The target was PhnG from Staphylococcaceae, a protein of the C-P lyase system that breaks down phosphonates. Its site combined an exposed strand edge, the adjoining sheet face and a lysine-rich helix near the N-terminus.

Target sequence: MNKKRWTSLFIKYGKEEATDFLDTYRNAVPFQIISEPTEGLTMIKVREHAENSLFYIGEMLVTETKIRQEQTIGLGVVKGSNRNLSMAVAFIDLCFSLDLLTDELEQILESLEVKEAAYIEARTQEILKTKVDFDMMAE

Starting minibinder, 70 residues: DDDDDDLELEIEVILPSKDPNGKPRRYDNPDADVELKDGELDIWIEPGKYEDEDGDIVEPSFFLSIDLDN

Computed backbone of the complex, before any changes:
């Protein structure tokens, strides 16, 4: 599973699973904390091409953590002031980069894919319900 | 139609330096995948490989989710 996929699954559906993984395995995989969880800012702007106008959407706080085992780096950048999640993502990144605990991680990620499928199904049913109500009102 | 005018996201990430006299790390318009669905803006950001302040070769990537429905 690629980094984009597993990161989105943990962030959207498995924040507790990520931090529980860290708590469970951090003593089994030695690492140094190179940068403690540290807050930063992300600025999102939108350019409208027809008038070349720049609109500010927002600033959001992020938390970044950097850890290392020898020459291998784990990075965790997450939205908000969430030091534990930032560390957990960094640790999971390190584990995948070292090819460690990948069976355990893949089992967790499979359970998160089930949560995703359930969420998508529930959202789809709400959308279909709203569309039917609108069509009935138009009559 | 306003959707045909194309919207371009400009993303700027500013992370503090560990050195109080150091310059903040800045990523201007990194490679990003963007999805807007149901008032939620999901952004996956991949600035590429670079050597950081510590001399480590890093390849940062991160996921941001913004709720636009306030």
């Amino acid at each position: 599973m690629n980094k984009k996929r597993w990161t989105s699954l943990f962030i959207k559906y498995g924040k507790e699973e990520a931090t529980d993984f860290l708590d469970t395995y951090r003593n089994a995989v030695p690492f140094q904390i190179i940068s403690e969880p540290t807050e930063g800012l992300t600025m999102i702007k939108v350019r409208e091409h027809a008038e070349n106008s720049l609109f500010y959407i927002g600033e959001m706080l992020v938390t970044e953590t950097k850890i290392r085992q020898e020459q291998t780096i784990g990075l965790g950048v997450v939205k908000g002031s969430n030091r534990n999640l930032s560390m957990a993502v960094a640790f999971i990144d390190l584990c995948f980069s070292l090819d460690l605990l990948t069976d355990e991680l893949e089992q967790i990620l499979e359970s998160l894919e089930v949560k995703e499928a359930a969420y998508i199904e529930a959202r789809t049913q709400e959308i279909l319900k709203t569309k039917v109500d609108f069509d009935m009102m138009a009559e | 139609d306003d959707d045909d005018d194309d919207l371009e996201l400009e993303i700027e990430v500013i992370l503090p330096s560990k050195d109080p006299n150091g310059k903040p790390r800045r990523y201007d318009n990194p490679d990003a995948d963007v999805e807007l669905k149901d008032g939620e803006l999901d952004i996956w950001i991949e600035p590429g490989k670079y050597e950081d302040e510590d001399g480590d070769i890093v390849e940062p990537s991160f996921f941001l989710s913004i709720d636009l429905d306030n």

All structures and outcomes here were computed, so they are plausible predictions that no measurement has checked.

The binder's first strand paired with the target backbone at L41, M43, K45 and R47. Binder F62, F63, L64 and I66 lay against the target's helix and sheet, while acidic binder residues formed salt bridges with target side chains including K4, K12, K66 and R68. Each variant was built on the current lead, initially this starting design, and compared with it.

The first swap, I14T, left predicted affinity about unchanged. The backbone of this first-strand position had hydrogen-bonded to target L41 and now bonded to M43. Binder E8 and E10 also changed partners, so the strand had slid by two residues. Because such pairing uses backbone atoms, the new register may have served about as well.

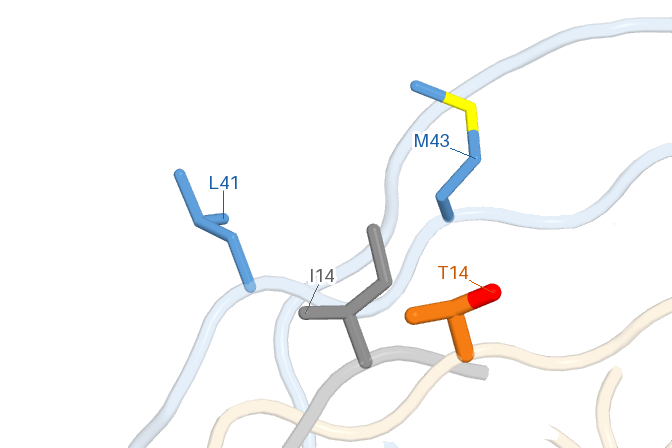
Binder swap I14T near target L41 and M43, with the old side chain gray, the new one orange and target residues blue. These views use one predicted model apiece and draw its polar contacts as dashes; the text counts only contacts that most of the models share.

The predicted effect of E8A on binding was neutral. Alanine gave up the glutamate's hydrogen bond and packing with target H49 but kept the backbone bond to target R47. The side-chain contact with the histidine therefore seemed dispensable in this design.

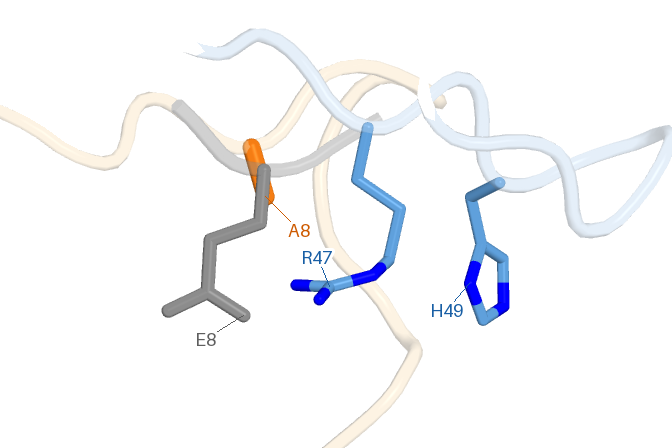
Binder swap E8A beside target R47 and H49.

E10S/R25S weakened binding in the model. Binder S10 still paired with the backbone of target K45 but lost the packing on K45 and R47 and the salt bridge to R47. On the binder's second strand, S25 lost the bridge to target E64. Removing complementary charges was a plausible cause, though neither swap was tested alone.

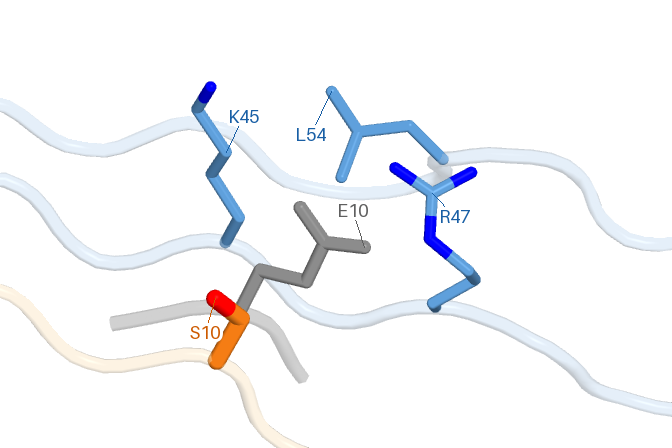
Binder swap E10S with target K45, R47 and L54.

E59W likely made the binder neither tighter nor looser than the current lead. The loop glutamate had only grazed target K3 and L75, and tryptophan found no lasting partner, so its large ring apparently went unused.

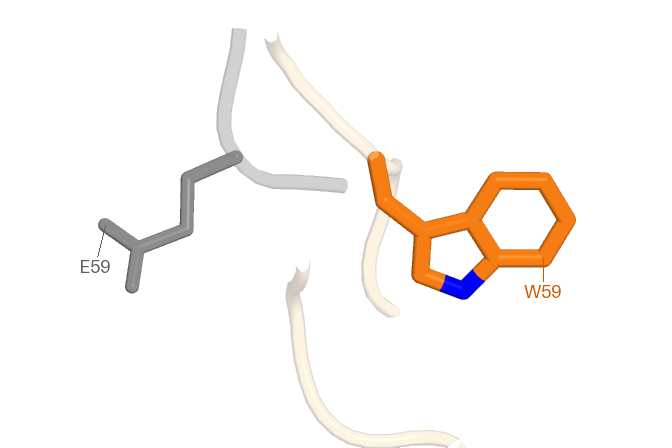
Binder swap E59W, with the old binder laid onto the new pose and no target residue close enough to draw.

On the next prediction, E8S/D42P/L64M made binding much weaker, and the binder could not be placed reliably. Previously, binder E8 had touched target H49, D42 had bridged to target K12, and L64 had rested on target M60 and K79. Proline removed a charge and a backbone hydrogen-bond donor from the fourth strand, making it a reasonable but unproven suspect.

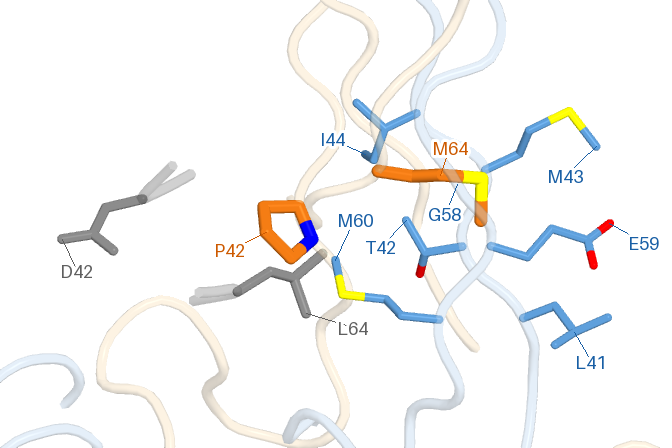
Binder swaps L64M and D42P, laid onto the earlier design's pose, with target residues including L41, I44 and M60.

L7F/E40D kept modelled affinity about where it was. Binder F7 retained the leucine's packing on target V46 and also reached E48. On the fourth strand, D40 turned a marginal contact with target K12 into a salt bridge. These additions brought no evident net benefit, and the starting design remained the current lead.

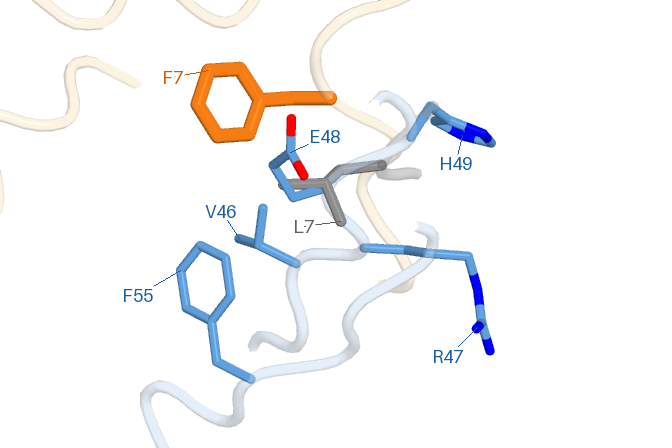
Binder swap L7F near target V46, E48 and F55, with the old binder laid onto the new pose.

The computed effect of L9V/W44D/I66Q was detrimental, and the binding mode became uncertain. Binder L9 had only brushed the target strand, but W44 had covered target K3, K4 and T7, and I66 had sat against target I44 and M60. Making those two hydrophobic side chains polar probably cost packing, although the three swaps could not be separated.

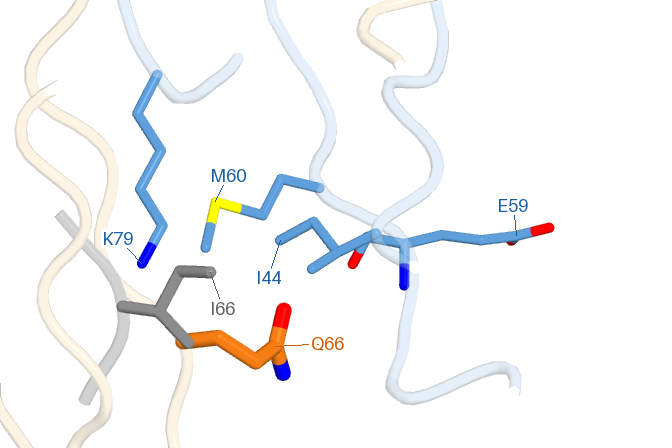
Binder swap I66Q among target I44, E59, M60 and K79.

S65N greatly improved predicted binding. This seventh-strand position kept its backbone hydrogen bond to target K79, and the longer asparagine now also leaned on target K12. Elsewhere, binder D38 traded its salt bridge with target R123 for a backbone hydrogen bond, and binder E40 bonded to target Y119. The swap may have seated the binder better against the helices. This variant became the current lead.

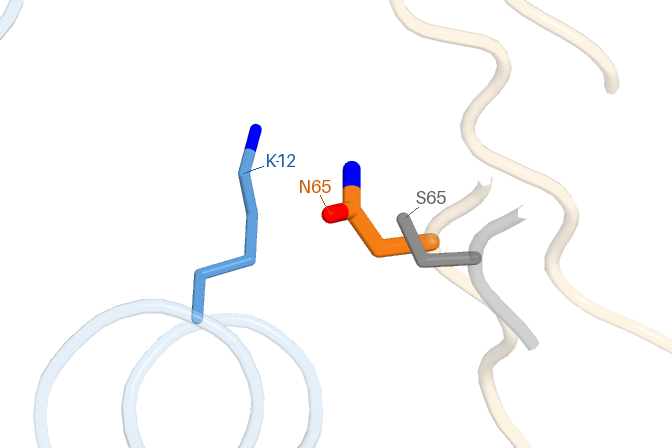
Binder swap S65N next to target K12.

E8D/I11V likely made a looser binder than the current lead. Binder D8 added a hydrogen bond and packing with target H49, which E8 lacked in that design, while binder position 11 stayed only marginally in touch with the target strand. Binder D38 lost its backbone bond to target R123, but the contacts did not clearly explain the decline.

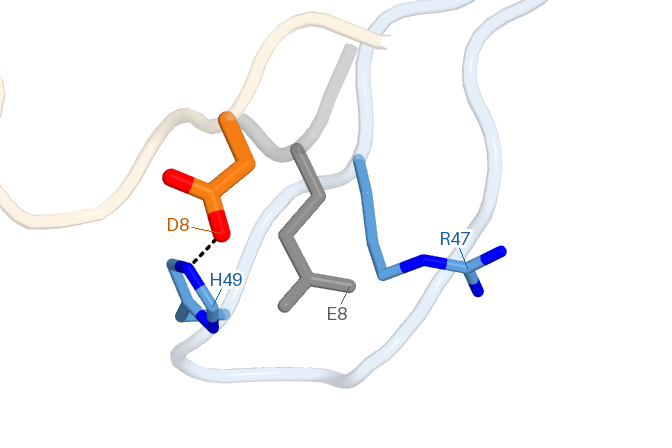
Binder swap E8D beside target R47 and H49.

As modelled, V13F/D54W made binding weaker. Binder F13 packed against target T42 and V62, where valine had made little contact. In the loop at position 54, tryptophan reached target I34 but gave up the salt bridge to K66, and binder E40 lost its bridge to target K12. The added nonpolar contact apparently did not repay the lost charge pairing.

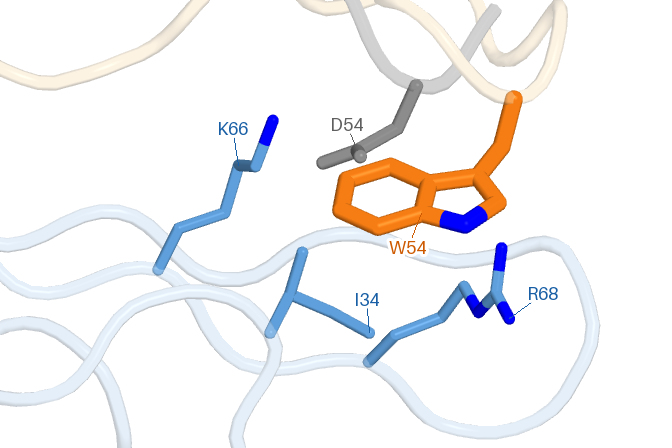
Binder swap D54W with target I34, K66 and R68.

E8D/I11V/E59N raised predicted affinity. Binder D8 again engaged target H49, V11 now packed on target I44, and binder F62 and I66 reached target V62 and Y56, respectively. Since E8D/I11V alone had done worse, E59N made the difference in this background. Yet asparagine, like glutamate, only skimmed target K3 and L75, suggesting an indirect effect, perhaps through loop shape or charge. All three swaps joined S65N in the current lead.

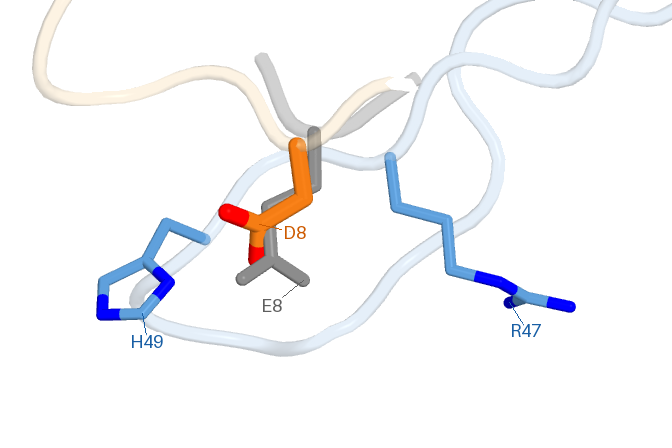
Binder swap E8D, from E8D/I11V/E59N, with target R47 and H49.

The effect of D1S/D2P/E51V on modelled binding was strongly detrimental. Neither the two N-terminal positions nor fifth-strand position 51 held a stable target contact before or after. Binder F62 and I66 lost their recently gained packing on target V62 and Y56. A change in the binder's shape or charge might have been responsible, but direct contacts gave no explanation.

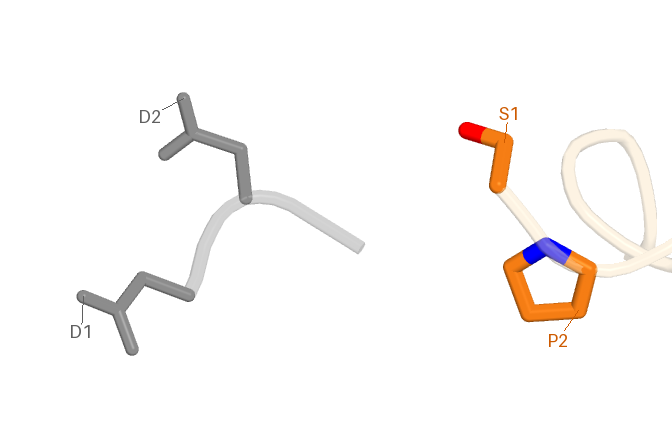
Binder swaps D1S and D2P, with the old binder laid onto the new pose and no target residue within drawing range.

K49P/V58L sharply weakened predicted binding. On the sixth strand, leucine rested on target I73, whereas valine had rested on L75. Loop position 49 had no steady target partner either way, though proline could have constrained the backbone. Binder W44 also came away from target K3 and T7, suggesting a wider disturbance that could not be assigned to either swap.

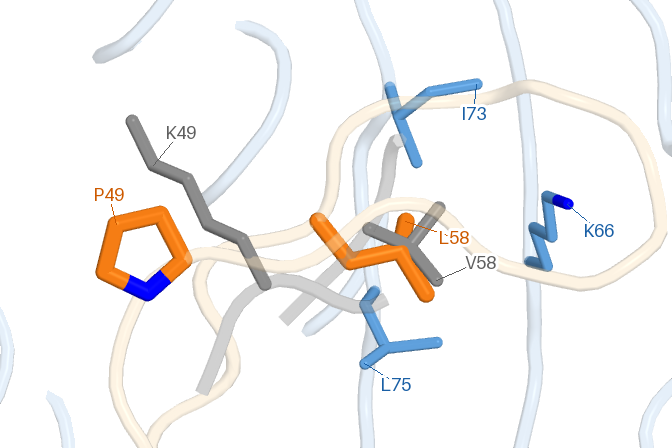
Binder swaps V58L and K49P, shown with target K66, I73 and L75.

W44H/V58Q likely made the binder far looser than the current lead. The smaller histidine touched target K4 and S8 instead of spanning K3, K4 and T7, and polar Q58 kept little of the valine's contact with target L75. The pose shifted and the first strand changed register. As with W44D, losing the tryptophan accompanied a decline, again alongside another change.

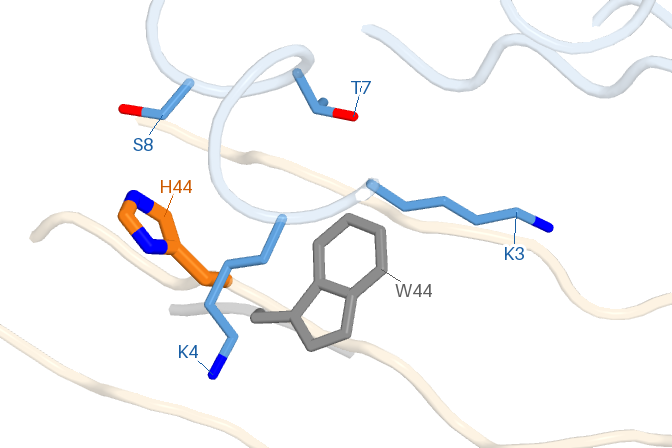
Binder swap W44H against target K3, K4, T7 and S8.

In the prediction for D8E/D33E/E51T, binding became much weaker. Binder E8 lost the contacts with target H49, while third-strand E33 kept the salt bridge to target K4 and added packing. Position 51 still had no stable partner. As in the variant containing E51V, packing on target V62 and Y56 disappeared, hinting that binder E51 supported the interface indirectly.

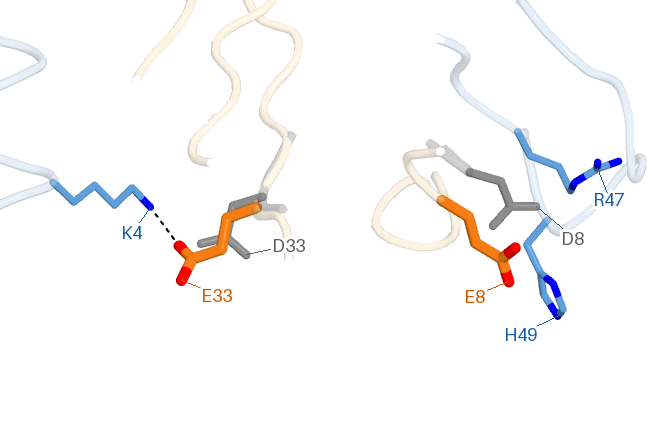
Binder swaps D8E and D33E with target K4, R47 and H49.

P20A/I57E raised computed affinity. Loop position 20 had no steady target contact before or after, and sixth-strand E57 gained only a glancing one with target I73. However, binder L15 now packed on target V77, and binder P16 and S17 engaged target E64, which lost its bridge to binder R25. Removing proline may have let the loop settle against the sheet, though neither swap was isolated. Both were carried into the current lead.

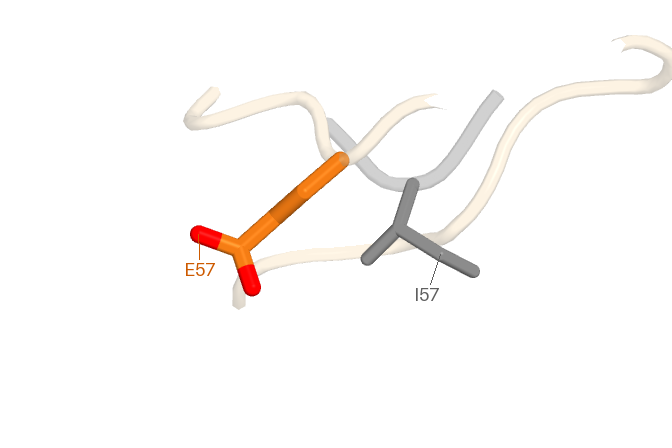
Binder swap I57E, with no target residue near enough to be drawn.

The predicted effect of D8E/I14T was unfavorable. Binder position 8 kept its contacts with target R47 and H49, and position 14 kept its backbone bond to target L41, so the contacts did not account for the result. I14T had been neutral in the starting design, but that different background could not pin the loss on D8E.

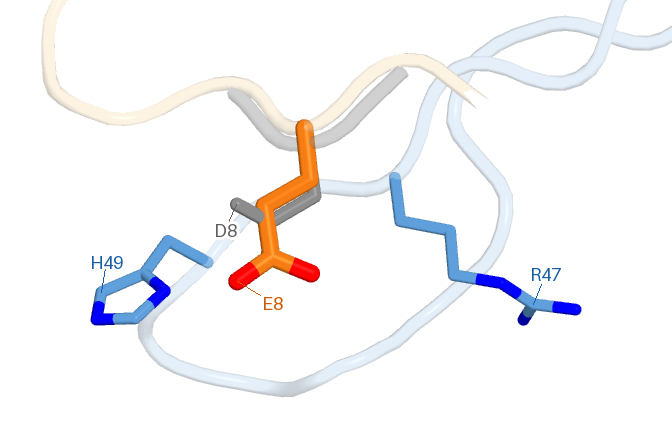
Binder swap D8E beside target R47 and H49.

The best design overall carried E8D/I11V/P20A/I57E/E59N/S65N. It was predicted to bind far better than the start, with a confidently modelled interface.

Final sequence: DDDDDDLDLEVEVILPSKDANGKPRRYDNPDADVELKDGELDIWIEPGKYEDEDGDEVNPSFFLNIDLDN

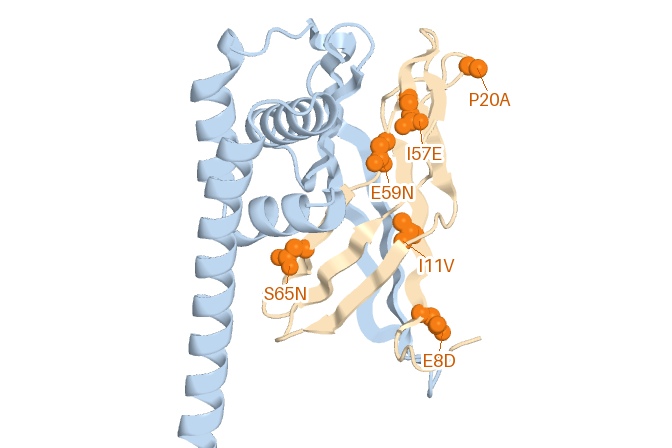
The whole final complex, with the target pale blue, the binder pale orange and side chains that differ from the start as orange spheres.

The predictions favored a binder that paired a strand with the target's exposed edge, here through the backbones of positions 8, 10, 12 and 14, and covered the neighboring surface with hydrophobic side chains. Binder V11, I43 and L64 met target I44; binder L36, L41, I66 and L68 covered the patch formed by target F55, Y56 and M60; and binder L15, V58 and F62 lay along target I73, L75 and V77. The target's N-terminal helix took the large aromatics W44 and F63.

Asparagine at binder position 65, beside target K12, was the clearest single preference. Asparagine at 59 helped in combination with D8 and V11, and A20 and E57 helped as a pair. Acids at binder positions 33, 42, 52, 54 and 56 matched target K4, K12, K66 and R68.

The warnings all came from combined swaps and were less certain. The predictions disfavored smaller or polar replacements for binder W44 and I66, changes to V58 or E51, proline at 42 or 49, and removing the charges at 10 and 25 together. New aromatics at binder positions 7, 13, 54 and 59 brought no predicted gain, even where they added contact.